The target is an SRPBCC family protein from Azospirillum.

Target sequence: MKAMLGVSALGALMVAATAPAMALEVREQATIKAPIEQVWKQIAPFCAIADWHPAVEGCTLRKTGGMQERDLALKGGGAIQERLVSVSAGKHRLRYTLLNGPLPVKNYSSTIRLGAVDARTTRVTWSSSFEASGASDAEARKTIAGIYTSGFEGLRKRLDSAQ

Starting nanobody, numbered sequentially along the chain: QVKLQESGGGLVQPGGSLRLSCASSVPVSSFIKMGWYRQAPGKQRELVAGINLFGYRNYADSVKGRFTISRDDAKNTVFLQMNSLTTEDTAVYYCNARRLVGDELRDYWGQGTQVTVSS

Modelled complex:
């Protein structure tokens, strides 16, 4: 009497993997033909974006609970409200978060950072993390990337020395 | 070269629907805004619907609740869904887009597509 243990086809246990955090990331870079301190002077004031981003109509500063915020009026209508997280002149880094606006994102945070390529050329990196909202992941990424690349064209217009 | 090409116009009965498309030869995310204008015979061209780089949508009062503008970045296309059409919506519909080129904001226009609403 020998019981032959047949191979039980234990169906693969489907371990329910928790969905990964749904944060998306966008990172865009451009070079500006200007010294890093000249570029920093243009970017660091929180409302200066209205001077260089071609899609921004205007900007107003506001303090709420001791925190610096900006209200952006947008060309074509609508507004964006954002809060300054930190500014580091030594690191040439500006960080901010989105409070409200028509963007297809939520939980949005962003960094603009400069690096010197050489004495006359600056690399600008504009990056963010967020979740898509009211659009697919791909559409949200492309919308945010387009905002950054349009901004880089505006910065080049204002700052490129070969212009 | 930026090129905008409208399609989807035609003849439709009152109460019907049409969907206009505006295909762009460049990424639609490169425009700070896009929109639809229309011009009826003997009238000035008027804004119908707009969508900006940030996703904000605006509509002429005469089309609110009936027309919807949308943007599909993957297809490089902007759409106008037109529902509950009336004879007063009869016009040539033009796609428009604006972006920074060099030192200037430039407008681009399609050639137009005819929409005719009649019994």
């Amino acid at each position: 009497m020998k019981a032959m243990l047949g191979v039980s086809a234990l169906g693969a246990l489907m371990v329910a993997a928790t969905a990964p955090a749904m944060a998306l990331e966008v990172r865009e870079q451009a070079t500006i033909k200007a010294p890093i301190e000249q570029v920093w002077k243009q970017i660091a004031p929180f409302c200066a974006i209205a001077d260089w981003h071609p899609a921004v109509e205007g900007c107003t500063l506001r303090k709420t609970g001791g925190m610096q915020e900006r209200d952006l009026a947008l060309k074509g209508g609508g507004a964006i409200q954002e809060r300054l997280v930190s500014v580091s002149a030594g690191k040439h880094r500006l960080r901010y978060t989105l409070l409200n606006g028509p963007l297809p994102v939520k939980n949005y945070s962003s960094t603009i950072r400069l690096g010197a390529v050489d004495a006359r050329t600056t690399r600008v990196t504009w990056s963010s993390s967020f979740e898509a909202s009211g659009a697919s992941d791909a559409e949200a990424r492309k919308t945010i990337a387009g905002i950054y690349t349009s901004g880089f064209e505006g910065l080049r217009k204002r700052l490129d020395s070969a212009q | 070269q930026v090129k905008l090409q409208e399609s989807g116009g035609g003849l439709v009965q009152p109460g019907g629907s049409l969907r206009l498309s505006c295909a762009s030869s460049v990424p639609v995310s490169s425009f700070i805004k896009m929109g639809w204008y229309r011009q009826a015979p003997g009238k000035q061209r008027e804004l119908v619907a707009g969508i900006n780089l940030f996703g904000y949508r605006n509509y002429a009062d005469s089309v609110k609740g009936r027309f919807t503008i949308s943007r599909d970045d993957a297809k490089n296309t902007v759409f106008l869904q037109m529902n509950s059409l009336t004879t007063e919506d009869t016009a040539v519909y033009y796609c428009n887009a604006r972006r920074l080129v060099g030192d200037e904001l430039r407008d681009y226009w399609g050639q137009g597509t005819q929409v005719t609403v009649s019994s």

All structures and binding outcomes here are computational estimates, and none has been measured.

The first candidate combines S30L in CDR1 with Y56N in CDR2. Following these mutations, the nanobody is predicted to bind far more weakly. In the starting design, S30 only grazes the target's S150, while the ring of Y56 lies against target residues G77, G78 and P102. The candidate has no reliable modelled placement. Losing the ring is a plausible cause, but the pair does not separate the two effects.

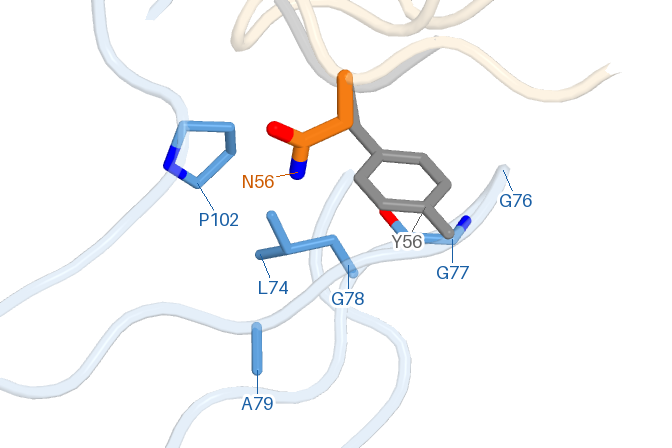
Y56N is overlaid on the earlier pose near target L74, G76 to A79 and P102, with the old side chain gray, the new one orange and target residues blue. These views use one predicted model apiece and draw its polar contacts as dashes; the text goes by what most predictions agree on, which may be fewer bonds.

For the Y56A variant, the interface is predicted to bind far worse, and no dependable pose emerges. This single mutation shows that removing the ring is enough. Glycines leave their backbone exposed, so target G77 and G78 offer a surface that a flat ring can cover and a methyl group probably cannot reach.

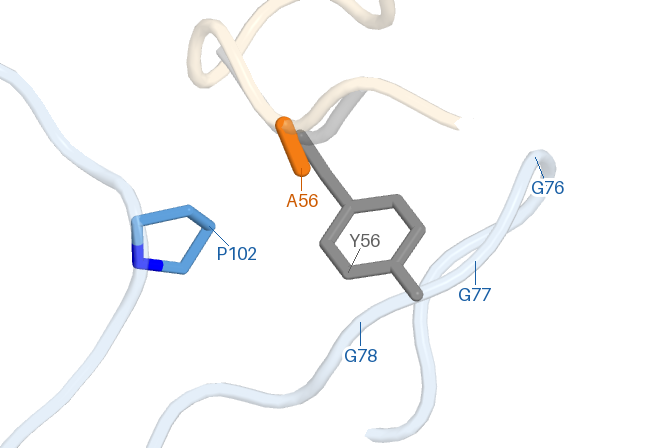
Y56A is overlaid on the earlier pose beside target G76, G77, G78 and P102.

The predicted effect of Y56W on binding is strongly detrimental. Tryptophan is aromatic too, yet the model cannot place this candidate with confidence. The surface formed by target G77, G78 and P102 appears to suit the particular size and shape of tyrosine, and perhaps its hydroxyl group.

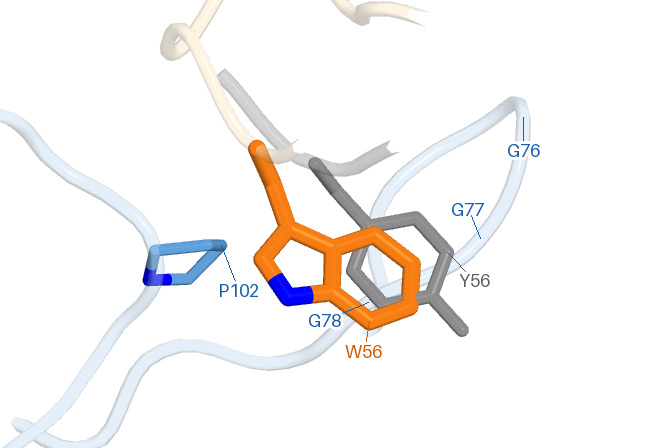
Y56W is shown with target G76, G77, G78 and P102.

With Y56S and N58T together in CDR2, the nanobody is expected to bind much more weakly. N58 has only a glancing contact with target G76, and the candidate's pose is uncertain. Serine keeps a hydroxyl but lacks the ring, which fits the other results at position 56. The contribution of N58T remains unknown.

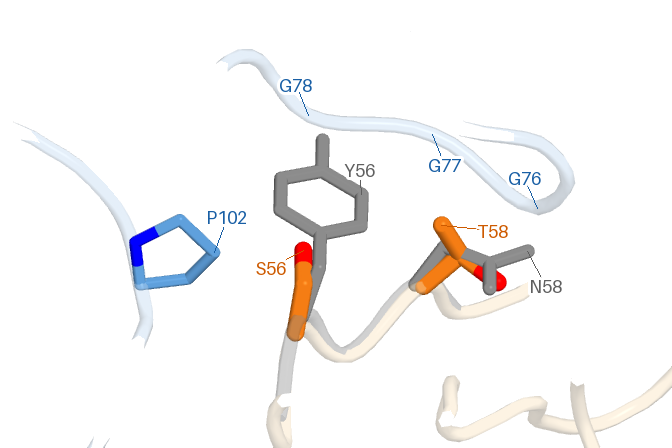
Y56S and N58T are overlaid on the earlier pose near target G76, G77, G78 and P102.

For G102Y in CDR3, the modelled interface binds essentially no differently. Glycine and tyrosine alike only brush the target's K157, so the added ring finds little to hold. Elsewhere, the nanobody's framework residue D73 loses its hydrogen bond to target T143 at no evident net cost. The starting sequence remains the working design.

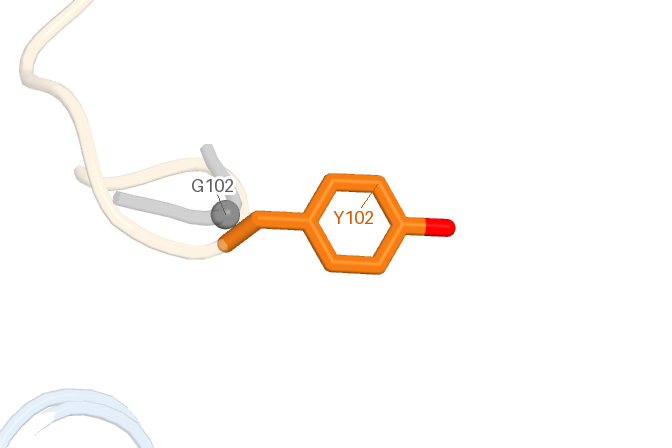
G102Y is shown with no target residue close enough to be drawn.

The computed effect of D103G, also in CDR3, is strongly detrimental. The nanobody's D103 forms a backbone hydrogen bond with target K157, whereas the glycine candidate has no trustworthy pose. Glycine retains the backbone groups, so the contacts alone do not explain the result. Added flexibility or lost negative charge may matter in this version of the loop.

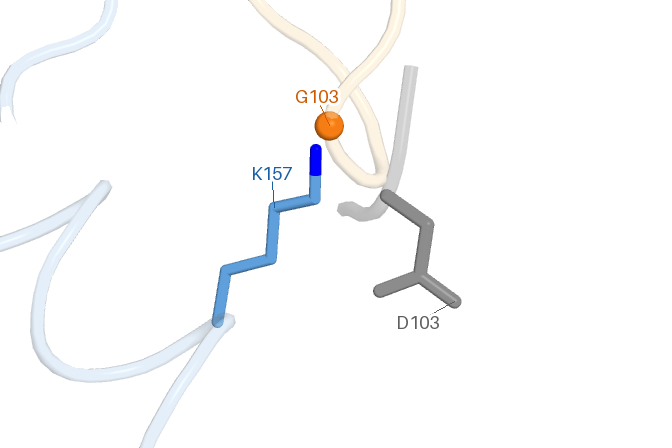
D103G is overlaid on the earlier pose near target K157.

Following N52G in CDR2 and D103N in CDR3, predicted binding is far weaker, with no settled placement on the target. The amide of N52 hydrogen-bonds to the backbone of target K75 and G77, which a glycine has no side chain to do. D103N meanwhile removes a charge near target K157. Either mutation, or both, could be responsible.

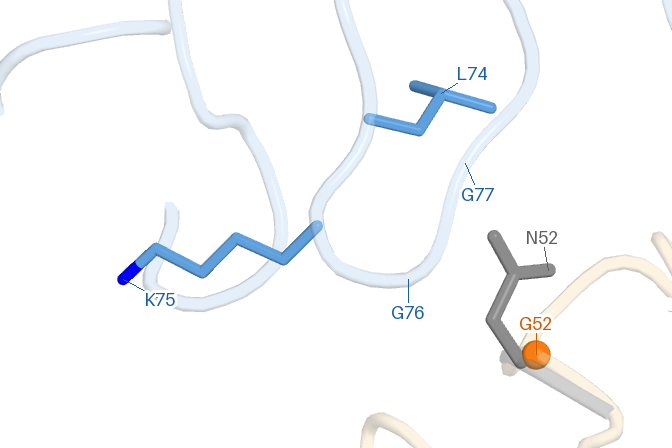
N52G is overlaid on the earlier pose beside target L74, K75, G76 and G77.

For the variant carrying L100I and D103Y in CDR3, the interface is predicted to bind much worse. L100 normally rests against target P54 and E153. Isoleucine moves the side chain's branch closer to the backbone, while tyrosine adds bulk at the position that bonds to target K157. No reliable complex is obtained, and the loss cannot be assigned to either mutation.

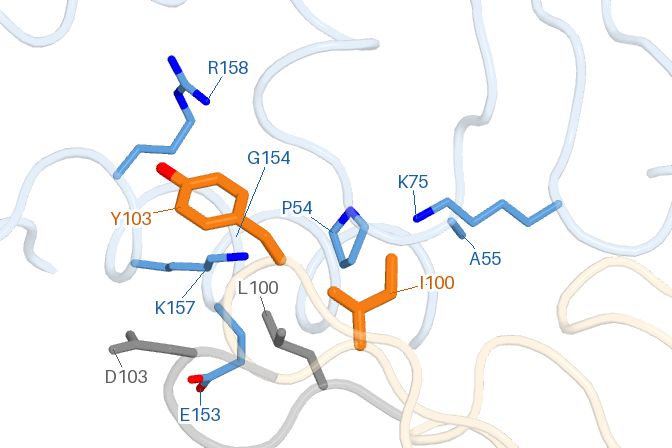
L100I and D103Y are overlaid on the earlier pose near target P54, A55, K75, E153, G154, K157 and R158.

The effect of F54G in CDR2 on predicted binding is severely detrimental. The phenyl ring of F54 sits among target A55, L74, I80, L103 and I147, a hydrophobic pocket assembled from loops, a strand and a helix. Glycine would leave that pocket empty, and the candidate has no convincing pose. F54 therefore looks like a central anchor.

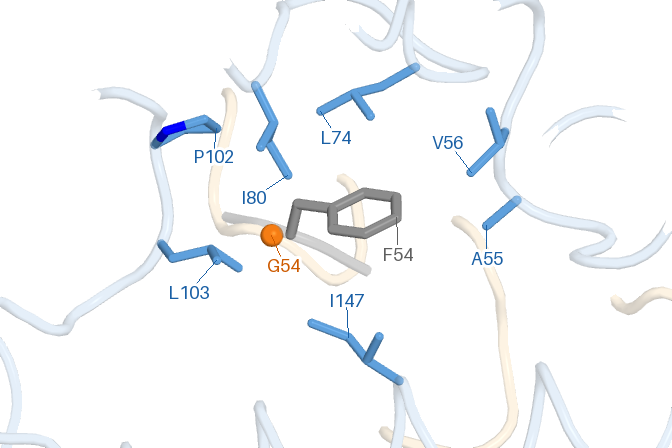
F54G is overlaid on the earlier pose among target A55, V56, L74, I80, P102, L103 and I147.

Following L53R and F54Q in CDR2, the nanobody is expected to bind far more weakly and cannot be positioned reliably. L53 lies against the target's helix at G146 and I147, next to the pocket that holds F54. Charged and polar groups are costly to bury without partners, so both mutations seem ill suited here, although their shares of the loss are unresolved.

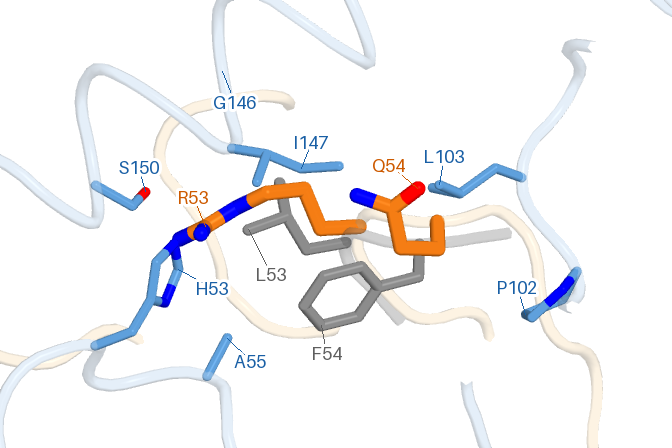
L53R and F54Q are overlaid on the earlier pose near target H53, A55, P102, L103, G146, I147 and S150.

For V101R in CDR3, the interface is predicted to bind better. Neither valine nor arginine makes a persistent contact with the target in these models, so the contacts do not account for the gain. Attraction to the nearby target E153 is possible, as is an effect on the shape of the loop. V101R enters the working design.

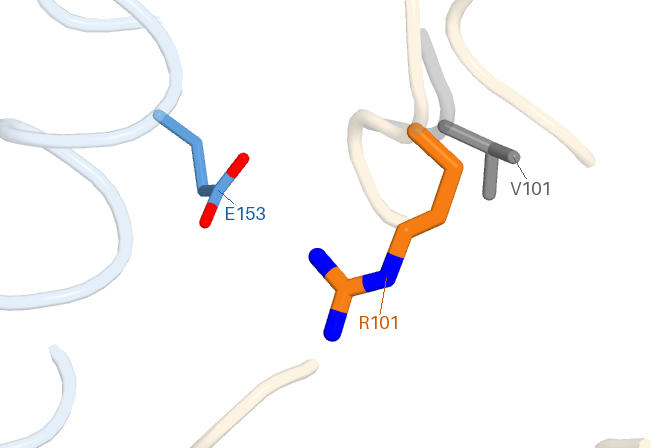
V101R is shown with target E153.

The predicted effect of G55L in CDR2 is favorable. Glycine merely skims target P102, whereas leucine reaches target P104 and T143. The nanobody's L53 also gains contact with target A55, while its framework residue R71 loses a hydrogen bond to T143. The added nonpolar packing beside F54 appears to outweigh that loss. The working design now carries G55L and V101R.

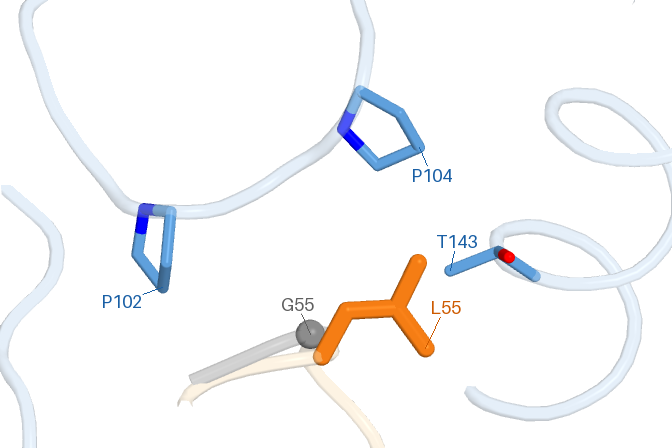
G55L is shown with target P102, P104 and T143.

Following I32L in CDR1, the nanobody is predicted to bind more weakly than the working design. Isoleucine contacts both P54 and A55 of the target, but leucine keeps only P54, and the backbone hydrogen bond between the nanobody's D103 and target K157 disappears. Because the two residues are isomers, the difference probably lies in how their branching fits this target loop.

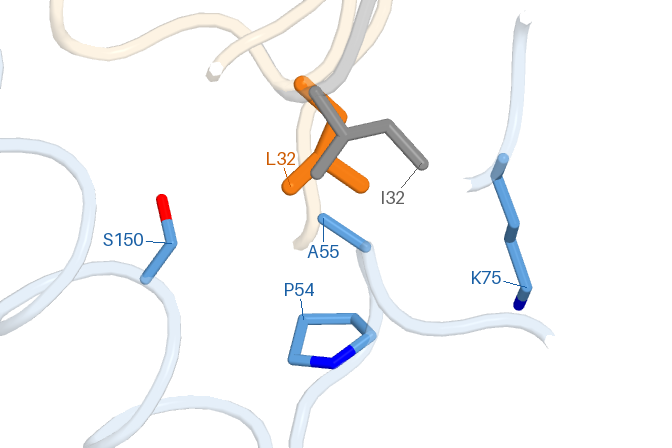
I32L is shown with target P54, A55, K75 and S150.

For the variant with I32Q in CDR1 and L105I in CDR3, the computed interface binds far worse. Glutamine only brushes target P54, A55 and S150, and position 105 loses its faint contact with target K75. The nanobody's L100 also parts from target E153 and K157, and its D103 loses the bond to K157. A polar residue at 32 may unsettle the neighboring CDR3, though L105I could contribute as well.

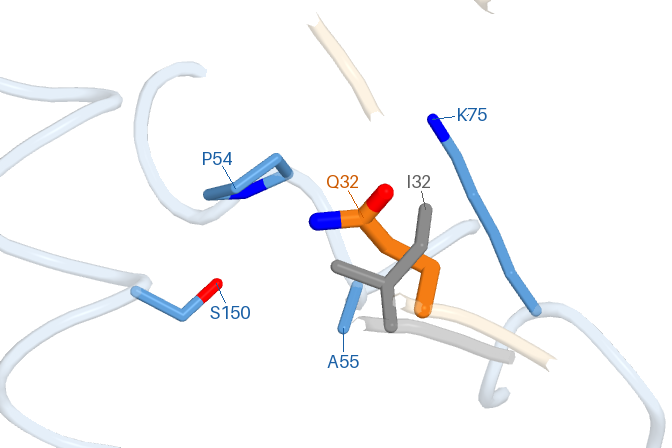
I32Q is shown with target P54, A55, K75 and S150.

The effect of L100F on modelled binding is detrimental. In the working design, leucine lies against target P54, E153 and K157. Phenylalanine keeps these contacts and adds target G154, so the contacts alone do not explain the decline. A rigid ring may fit less comfortably between the target's loop and helix, even while touching more of them.

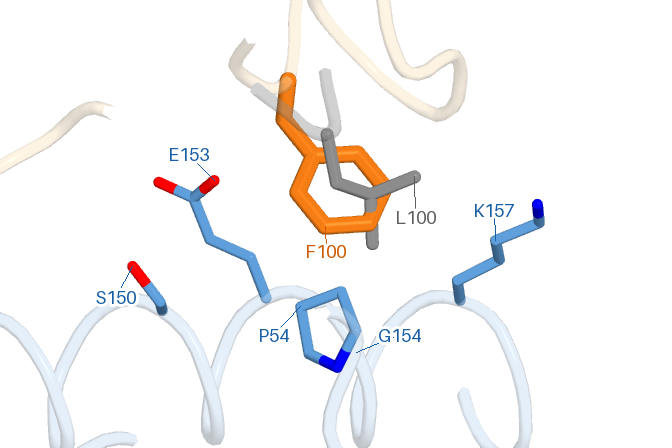
L100F is shown with target P54, S150, E153, G154 and K157.

Following L100N, predicted binding is much weaker. The nanobody adopts a different pose, in which N100 hydrogen-bonds to the backbone of target G101 and L103, and the former packing against target P54, E153 and K157 is gone. Asparagine is close to leucine in size but polar, which suggests that a well-fitting nonpolar side chain here helps hold the original orientation.

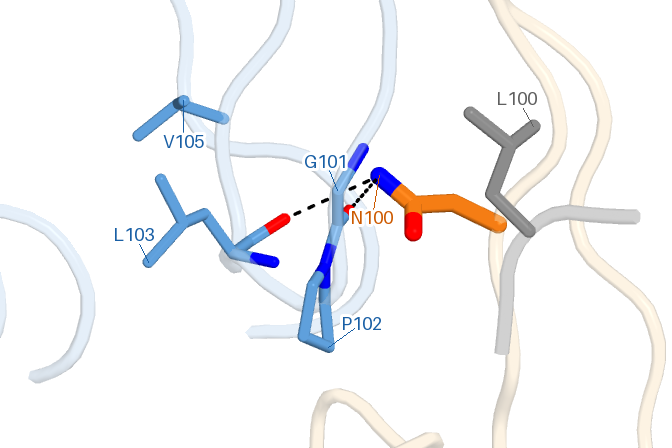
L100N is shown near target G101, P102, L103 and V105, with the old binder overlaid on the new pose.

For the variant combining K33L in CDR1 with D103G in CDR3, the interface is predicted to bind better. K33 rests on target G76, whereas L33 only grazes target K75 and G76. The nanobody's G103 gives up the backbone hydrogen bond and stays in light contact with target K157. These looser contacts do not explain the gain, although removing a positive charge near target K75 might help.

D103G alone was strongly detrimental in the starting design, so its effect evidently depends on the surrounding sequence. K33L, G55L and V101R are all present now, and which of them changes the outcome is unknown. Both new mutations join the working design.

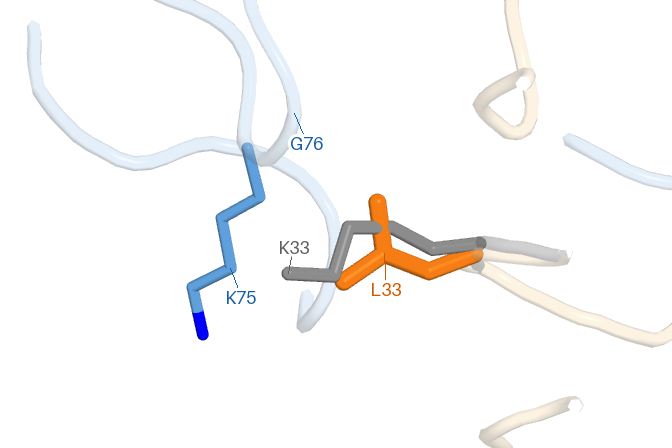
K33L is shown with target K75 and G76.

The predicted effect of R101H is about neutral. In the working design, R101 now lies against target E153, while the shorter, mostly uncharged histidine only just reaches it. That close contact thus seems to add little in this setting. Arginine is retained.

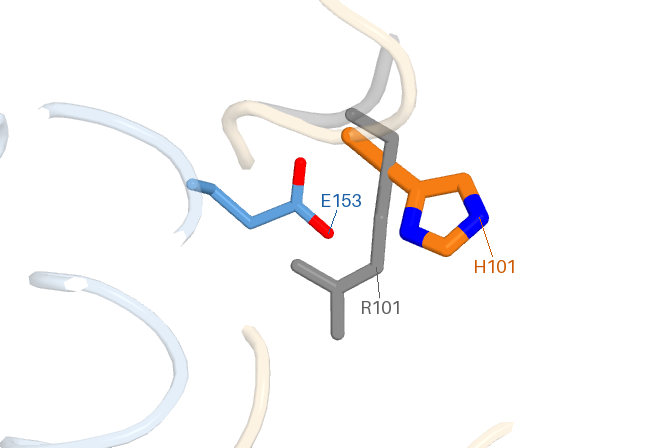
R101H is shown with target E153.

The best design overall carries K33L, G55L, V101R and D103G. It has a confidently modelled interface and is predicted to bind far better than the starting nanobody.

Final sequence: QVKLQESGGGLVQPGGSLRLSCASSVPVSSFILMGWYRQAPGKQRELVAGINLFLYRNYADSVKGRFTISRDDAKNTVFLQMNSLTTEDTAVYYCNARRLRGGELRDYWGQGTQVTVSS

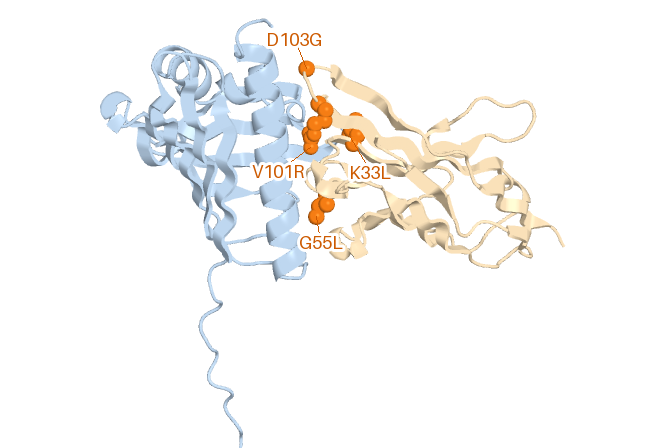
The final complex is shown with the target pale blue, the binder pale orange and the side chains that differ from the start as orange spheres.

The predictions for this target favor a closely fitted, largely hydrophobic CDR2. The nanobody's F54 fills the pocket formed by target A55, L74, I80, L103 and I147, flanked by L53 against target A55 and I147 and by L55 against target P104 and T143. Position 56 favors tyrosine over the target's G77, G78 and P102. N52 supplies hydrogen bonds to the neighboring target backbone, although its importance was not tested alone.

Around target P54, the predictions favor aliphatic side chains of a particular shape, with isoleucine at nanobody position 32 and leucine at 100. The rest of CDR3 appears more adaptable. Arginine and histidine serve similarly at 101, and tyrosine at 102 makes little difference in the starting design. Glycine at 103 is supported only alongside K33L, G55L and V101R.

The models argue against emptying the pocket around F54, shrinking or enlarging Y56, and putting polar side chains at the nonpolar contacts. They also caution against judging a mutation by added contacts alone, since a larger ring at position 100 touches more of the target yet is predicted to bind worse.